User: The target is a transmembrane protein from Pirellulaceae.

Target sequence: MIPNDYEPLLLNFHDVRLVDGASVIGDDGGGRLELDGDRIFSRDPAGQLPTRFVNSSLQQLRSCIDAHRGYADTVRDDDEGAAATVFADAIRGIDAECFADPENWWAVVVEQTRDGLL

Starting minibinder: MSEEEERAALSWVRDQLRLIFRMAEEGADKKITERLVDSLYEEYGFFDVTKRAYKKIKKILSQ

In silico complex, binder last:
């Protein structure tokens, strides 16, 4: 099941569309979200940002979004690296492939979170 | 700027700031790092994230 939109991470979703041979399910502000088998990637059609692996499945993508929603509520109360670490650990528990490359989509989100960019 | 253009710019700016933060923390060439963040601030300083990050990066570079 395709997730609902999630504004804090600039995620917009729609039903699967076939666009030039790619199965597109939405965008993340800078790129479009594509299904390749079960896997989700973010690809920038303008070529400014690299293609990034997002999640191994739609179910894991939904779970990771839910984990970020939980983190976002916590960070307002806790304010430190402990909350960012809990968030990163939750993502790893859902889909360890997210951290196989530090340039993967969720790894970038975690880095941006630690830097105060989110 | 359109809503779509603003979202794309914000996405791009967040990624650029991430890379500049990495440069600053890794002790990369401070002059180059400062030029990059000054340039980004000049162009995208209207985003709150850019204002916040600019202040933090300048602090790191001053250490």
């Amino acid at each position: 099941m395709i997730p609902n939109d999630y504004e804090p991470l600039l995620l917009n979703f729609h039903d699967v569309r076939l666009v030039d041979g790619a199965s597109v399910i939405g965008d993340d502000g800078g790129g479009r979200l594509e299904l390749d088998g079960d896997r989700i990637f973010s690809r920038d059609p303008a070529g400014q940002l690299p293609t990034r692996f997002v999640n191994s499945s739609l179910q894991q993508l939904r779970s990771c979004i839910d984990a970020h929603r939980g983190y976002a509520d916590t960070v307002r109360d806790d304010d430190e690296g402990a909350a960012a670490t809990v968030f990163a650990d939750a993502i790893r528990g859902i889909d360890a492939e997210c951290f196989a490359d530090p340039e993967n989509w969720w790894a970038v989100v975690v880095e941006q979170t630690r830097d105060g960019l989110l | 700027m359109s809503e779509e253009e603003e979202r794309a710019a914000l996405s791009w700016v967040r990624d650029q700031l991430r890379l500049i933060f990495r440069m600053a923390e890794e002790g990369a060439d401070k002059k180059i790092t400062e030029r990059l963040v000054d340039s980004l601030y000049e162009e995208y300083g209207f985003f709150d994230v850019t204002k916040r990050a600019y202040k933090k990066i300048k602090k790191i570079l001053s250490q």

Every structure, gain, loss and neutral result here is computed, not measured.

Is this binder improved by Phe21Tyr and Ala53Phe?

Model: It appears not; predicted binding worsens greatly. In the binder's first helix, Phe21 lies against target Asp115 and Leu117, whereas tyrosine keeps only Asp115. In the third helix, Phe53 reaches target Gly116 and Leu117, where alanine only grazed the leucine. Binder Arg14 and Arg18 shift from target Gln112 to Leu117, so the added bulk may disturb the fit. The starting design remains the template, the best design so far.

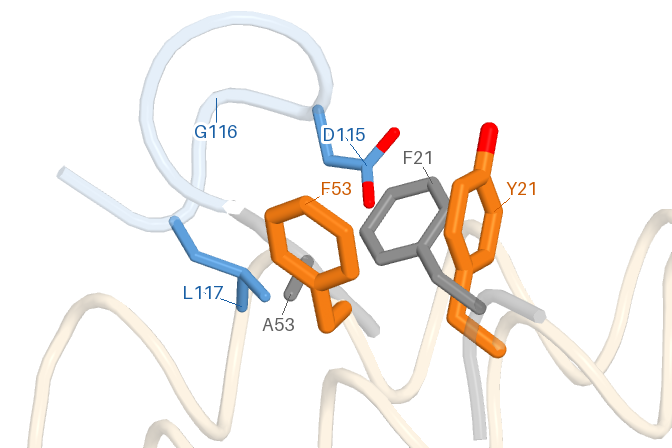
Phe21Tyr and Ala53Phe, with old side chains in gray, new ones in orange, and target Asp115, Gly116 and Leu117 in blue. These views use one predicted model apiece and draw its polar contacts as dashes; the text goes by what most predictions agree on, which may be fewer bonds.

User: Weaker or stronger: the binder with Arg22Leu and Val49Ile?

Model: Much weaker, by prediction. Arg22, in the binder's first helix, forms salt bridges with target Glu103 and Glu111, which uncharged leucine cannot make. In the third helix, Ile49 touches target Leu117 as valine did. Other losses include the salt bridge from binder Asp15 to target Arg52. Lost charge pairing is a likely cause, though neither replacement is tested alone.

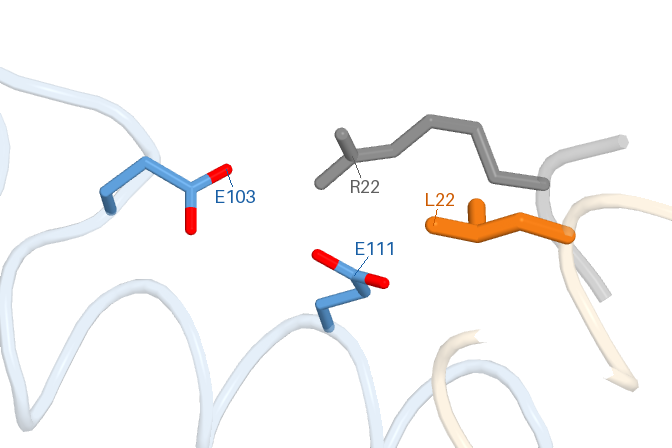
Arg22Leu beside target Glu103 and Glu111.

User: Is the candidate with Phe21Lys and Val49Trp a better binder than the template?

Model: No, it is predicted to be far poorer. Binder Phe21 and Val49 both offer nonpolar surface to target Leu117. The candidate cannot be placed reliably on the target, so its contacts are unknown, but a charge and a much larger ring may both fit badly around that leucine.

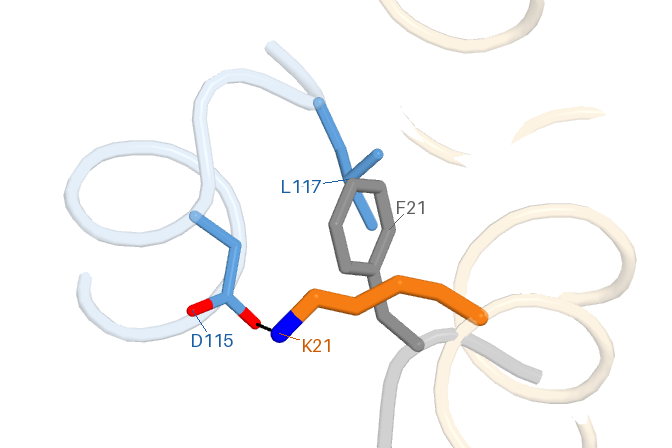
Phe21Lys beside target Asp115 and Leu117.

User: Should the candidate with Leu10Phe and Phe21Leu bind worse than the template?

Model: Yes, it is expected to bind worse. Phe10, in the binder's first helix, keeps the contact that leucine made with the target's own Leu10. Binder Leu21 stays against target Asp115 but loses Leu117. Binder Ser11 also loses its packing against target Gly29, and binder Arg14 its backbone hydrogen bond to target Gln112. The helix may sit less snugly, and either replacement could be responsible.

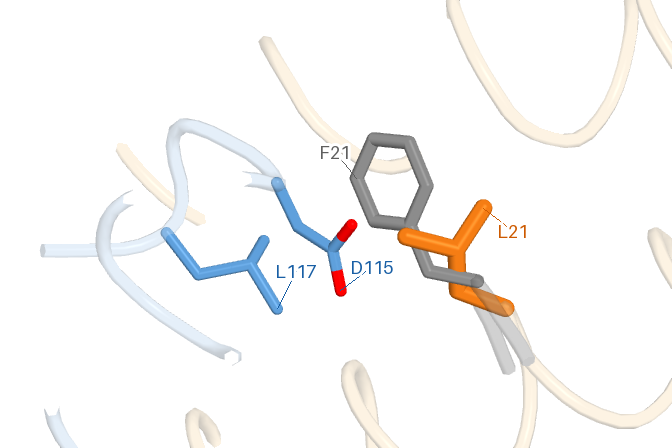
Phe21Leu beside target Asp115 and Leu117.

User: Do Arg7Asn and Arg18Asn make this binder stickier to the target?

Model: No, far less sticky in the prediction. Both arginines belong to the binder's first helix. Arg7 forms a salt bridge with target Asp27, hydrogen-bonds to the backbone of target Leu10 and touches Gly29. Binder Arg18 pairs with target Glu103 and Glu111 while lying along Val108 and Gln112. No dependable bound structure emerges, plausibly because asparagine has neither the reach nor the charge for these acidic patches.

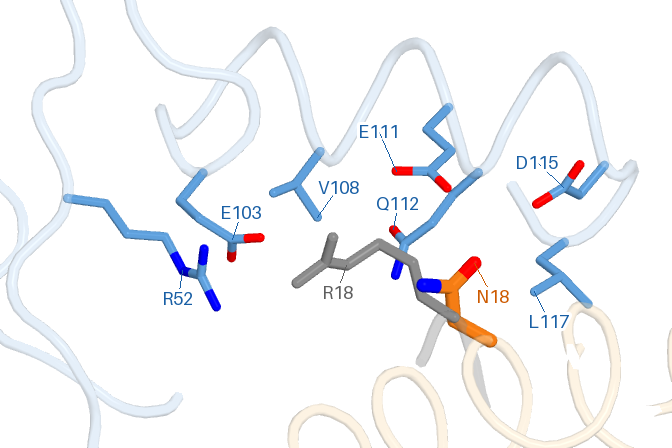
Arg18Asn among target Arg52, Glu103, Val108, Glu111 and Gln112.

User: Arg7Asn with Ala53Trp: keep or toss, binding-wise?

Model: Toss; computed binding falls sharply. Where this candidate sits is uncertain. Asparagine removes the charge that binder Arg7 offers target Asp27, and tryptophan may crowd target Leu117, which binder Ala53 only brushes.

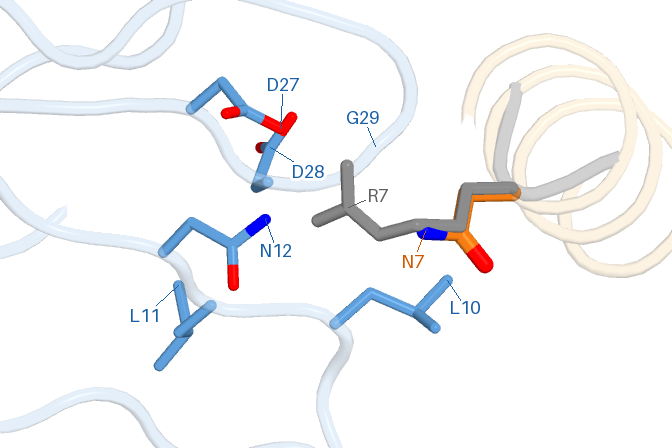
Arg7Asn, overlaid on the template's pose, near target Leu10, Asp27 and Gly29.

User: Is the binder improved by Phe21Arg and Glu25Pro?

Model: It appears not; modelled binding is much worse. Proline removes the unfavorable charge of binder Glu25 near target Asp115, but lacks a backbone amide hydrogen and may distort the first helix. Arginine puts a charge where binder Phe21 covered target Leu117. These are inferences, since the candidate has no trustworthy placement.

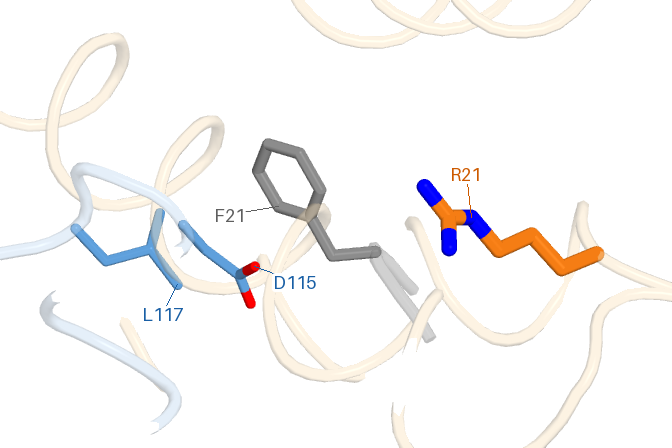
Phe21Arg, overlaid on the template's pose, near target Asp115 and Leu117.

User: Weaker or stronger with Arg7Met and Leu17Ile?

Model: Far weaker, according to the prediction. Methionine cannot reproduce the salt bridge from binder Arg7 to target Asp27. Leu17, in the binder's first helix, rests on target Leu117, and isoleucine branches closer to the backbone, which could spoil that fit. The new contacts are too uncertain to describe.

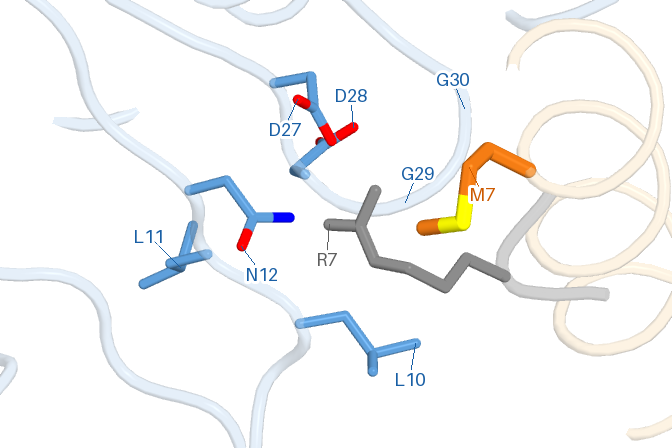
Arg7Met near target Leu10, Asp27 and Gly29.

User: Is the version with Arg7Ser and Arg18His a better binder than the template?

Model: No, it is a much poorer one as modelled. It finds no clear position on the target. Serine is short and histidine mostly neutral, so they probably cannot replace the arginines' salt bridges to target Asp27, Glu103 and Glu111.

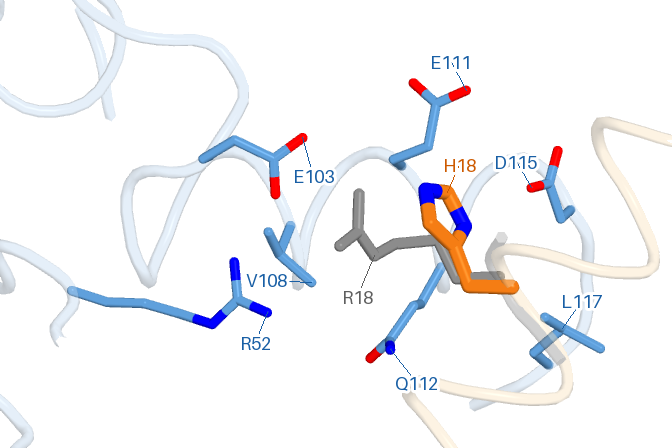
Arg18His among target Glu103, Val108, Glu111 and Gln112.

User: Should Phe46Gln with Arg52Glu make the binder hold the target less well?

Model: No, predicted binding is about the same. Binder position 46 lies in a loop and makes no lasting target contact with either side chain. Binder Arg52, in the third helix, hydrogen-bonds to the backbone of target Gly116, and glutamate gives that up, suggesting the bond is dispensable. The template stays unchanged.

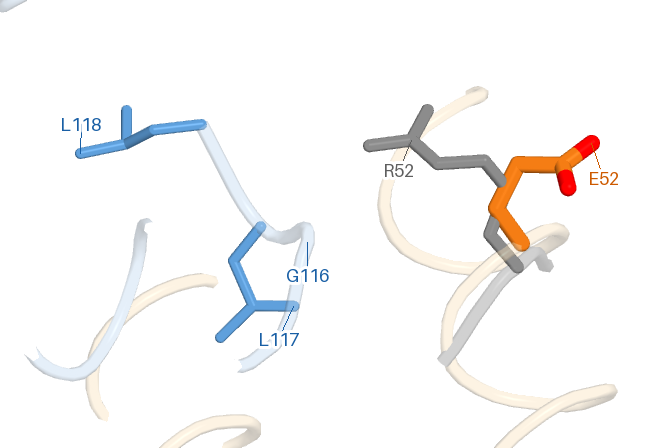
Binder Arg52Glu near target Gly116, Leu117 and Leu118.

User: Do Arg18Ser and Ala53Leu make the binder stickier?

Model: No, it is predicted to be much less sticky. Serine is unlikely to span the distance that binder Arg18 covers to target Glu103 and Glu111, while binder Leu53 adds bulk near target Leu117. No reliable complex is available to show which matters more.

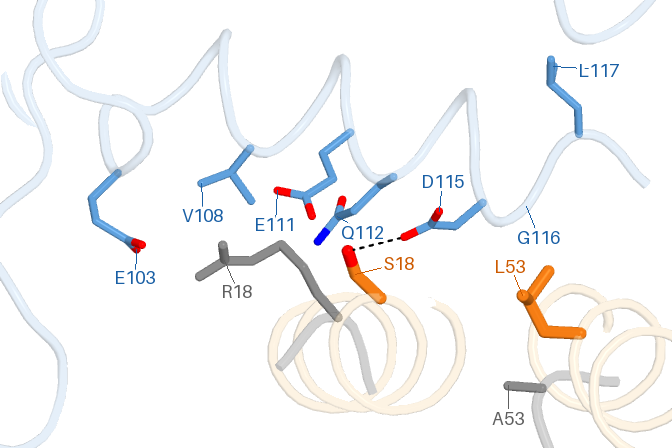
Arg18Ser and Ala53Leu with target Glu103, Glu111, Gly116 and Leu117.

User: Leu17Asp with Arg22Glu: keep or toss?

Model: Toss; expected binding drops steeply. The bound arrangement is unresolved, but the chemistry suggests mismatches at both sites. Binder Asp17 brings a charge to where leucine met the nonpolar target Leu117, and binder Glu22 would repel target Glu103 and Glu111, which arginine attracted.

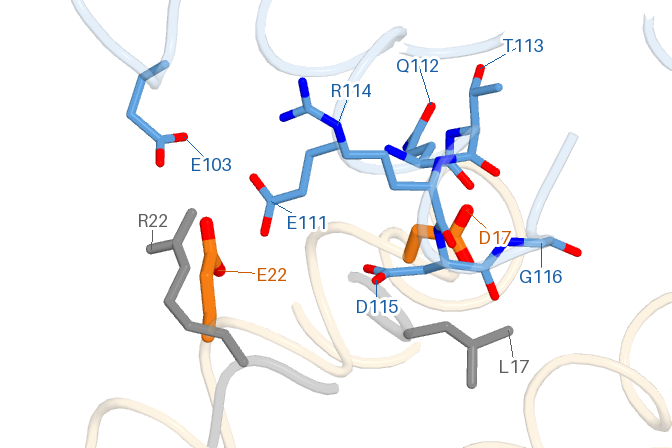
Leu17Asp and Arg22Glu, overlaid on the template's pose, with target Glu103, Glu111, Gln112 and Asp115.

User: Is the binder improved by Arg7Tyr and Arg14Trp?

Model: It appears not; computed binding is far worse. Arg14, in the binder's first helix, lies against target Leu118 and has a backbone hydrogen bond to Gln112. A rigid tryptophan may not fit there, and binder Tyr7 cannot form arginine's salt bridge with target Asp27. The candidate's placement is too doubtful to confirm either idea.

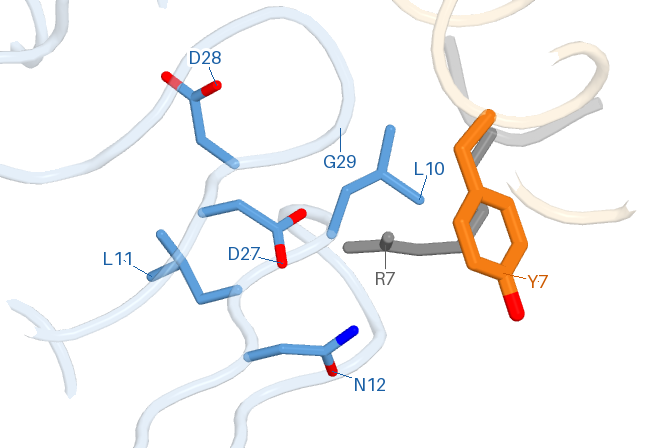
Arg7Tyr, overlaid on the template's pose, near target Leu10, Asp27 and Gly29.

User: Weaker or stronger: the binder with Trp12Tyr and Glu25Arg?

Model: Stronger, by prediction. Binder Glu25 held a negative charge close to target Asp115, and arginine turns that into a salt bridge. Earlier in the same helix, Tyr12 loses tryptophan's contact with target Gln48, while binder Arg14 gains a hydrogen bond to the backbone of target Pro8. The charge reversal is a plausible explanation, though this pair does not isolate it. This candidate becomes the template, with both replacements carried forward.

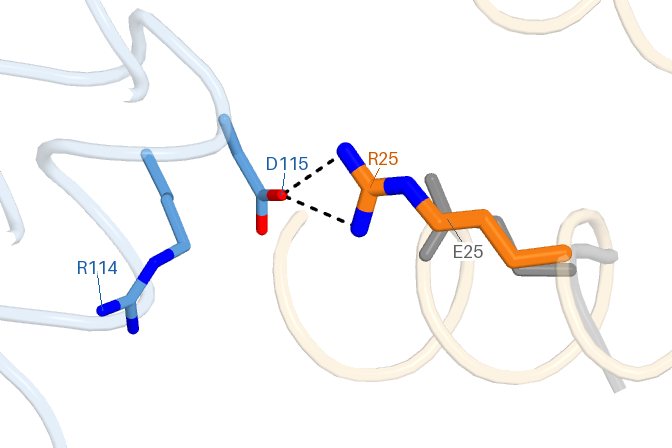
Glu25Arg beside target Arg114 and Asp115.

User: Does the candidate with Phe21Tyr and Arg22Gln bind better than this new template?

Model: No, it is predicted to bind far more poorly. Binder Tyr21 keeps phenylalanine's contacts with target Asp115 and Leu117, but binder Gln22 loses the salt bridges to target Glu103 and Glu111. Binder Leu17 and Val49 also come away from target Leu117. This again suggests a need for positive charge at position 22, although the tyrosine may share the blame.

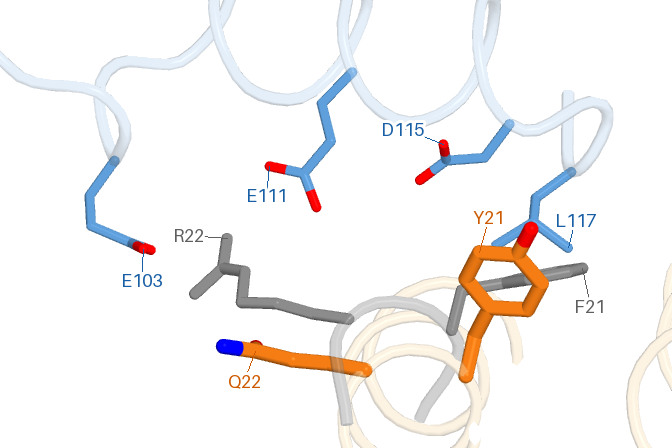
Phe21Tyr and Arg22Gln with target Glu103, Glu111, Asp115 and Leu117.

User: Should the candidate with Ser11Val and Phe21Leu bind worse than the template?

Model: No, it is expected to bind better. Ser11, in the binder's first helix, touched target Gly29 and hydrogen-bonded to the backbone of Gly30. Valine gives up that bond and rests on both glycines, whose lack of side chains lets a small nonpolar group come close. Binder Leu21 keeps phenylalanine's contacts with target Asp115 and Leu117. Binder Tyr12 now meets target Gln48, binder Asp15 meets target Leu49, and binder Arg14 moves its hydrogen bond from the backbone of target Pro8 to that of Leu117.

Phe21Leu fared worse alongside Leu10Phe on the starting design, so the gain may come from valine or from how the changes work together. Both replacements enter the template.

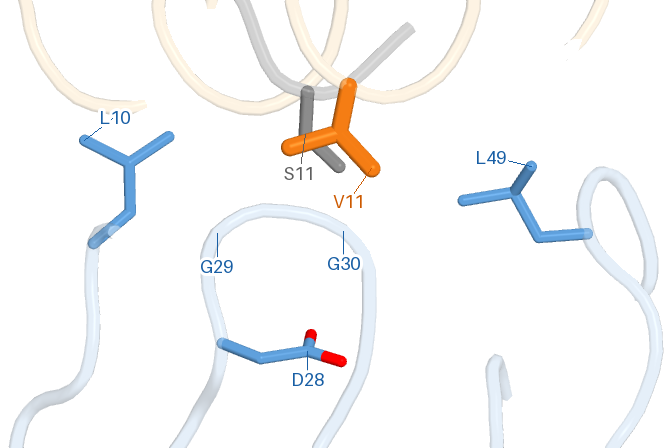
Ser11Val near target Asp28, Gly29, Gly30 and Leu49.

User: Do Tyr12Trp and Lys56Asn make the binder stickier?

Model: No, about equally sticky as modelled. Binder Trp12 touches target Leu49 as well as the Gln48 that tyrosine reaches. In the binder's third helix, Asn56 loses lysine's hydrogen bond to the backbone of target Asp115. Either both changes matter little or they offset each other, and neither is carried forward.

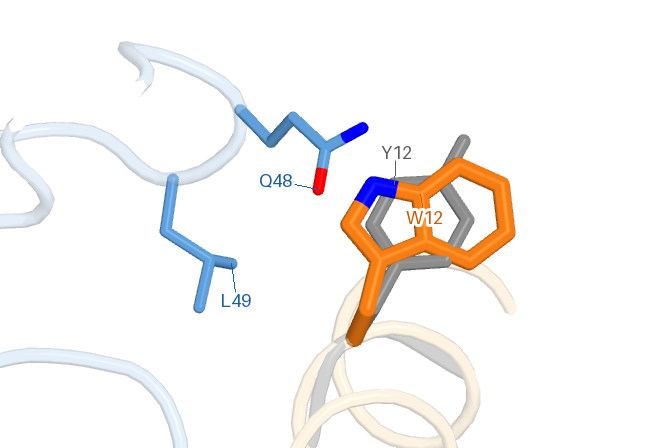
Tyr12Trp beside target Gln48 and Leu49.

User: Arg18His with Val49Gln: keep or toss?

Model: Toss; predicted binding is much weaker. No convincing bound position is found. Histidine probably cannot sustain the salt bridges from binder Arg18 to target Glu103 and Glu111, and glutamine brings a polar group to where binder Val49 met target Leu117.

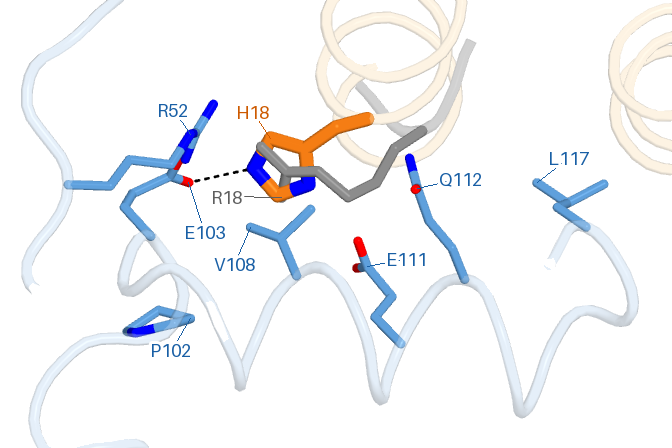
Arg18His among target Arg52, Glu103, Val108 and Glu111.

User: Is the binder improved by Ala28Gly and Arg52Glu?

Model: It appears not; computed binding is essentially unchanged. Binder position 28 is in a loop, without persistent target contact as alanine or glycine. Binder Glu52 again loses arginine's hydrogen bond to the backbone of target Gly116 at no evident cost. The template stays as it is.

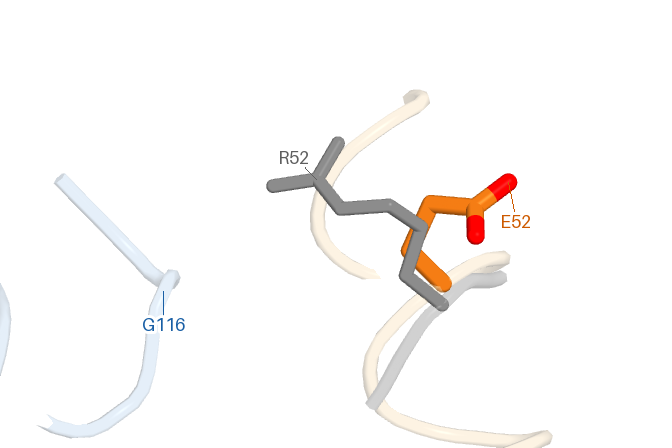
Binder Arg52Glu near target Gly116.

User: Which design is best overall?

Model: It is the template carrying Ser11Val, Trp12Tyr, Phe21Leu and Glu25Arg. It is predicted to bind far better than the starting design, and its interface is modelled with confidence.

Final sequence: MSEEEERAALVYVRDQLRLILRMAREGADKKITERLVDSLYEEYGFFDVTKRAYKKIKKILSQ

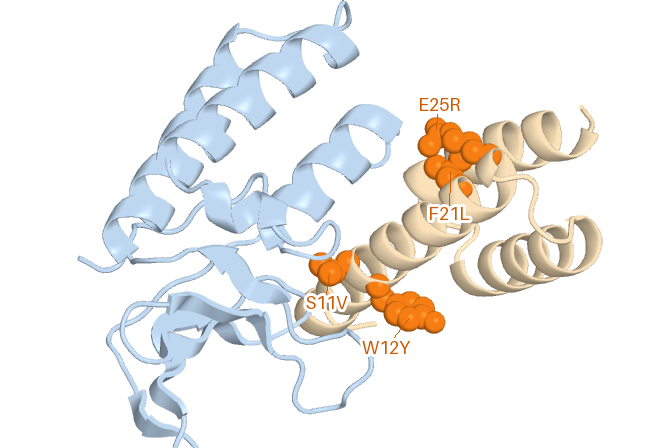
The final complex, with the target pale blue, the binder pale orange and the side chains that differ from the start as orange spheres.

User: What does this target want from a binder?

Model: The predictions favor a first helix that presents long, positive side chains to the target's acidic surface: binder Arg18 and Arg22 for target Glu103 and Glu111, and binder Arg25 for target Asp115. Binder Asp15 complements target Arg52, while binder Arg14 engages target Gln112, Leu117 and Leu118.

They also favor moderately sized nonpolar residues around target Leu117, supplied by binder Leu17, Leu21 and Val49. A compact valine at binder position 11 suits target Gly29 and Gly30, and either tyrosine or tryptophan at binder position 12 can meet target Gln48. Binder loop positions 28 and 46 appear tolerant, as do Arg52 and Lys56 in the third helix.

They disfavor removing binder Arg14, Arg18 or Arg22, placing charged or polar groups around target Leu117, and enlarging binder Ala53. Every candidate that replaces binder Arg7 also fares badly, though that residue is not among the final modelled contacts. Because all replacements come in pairs, these preferences for single positions remain inferences.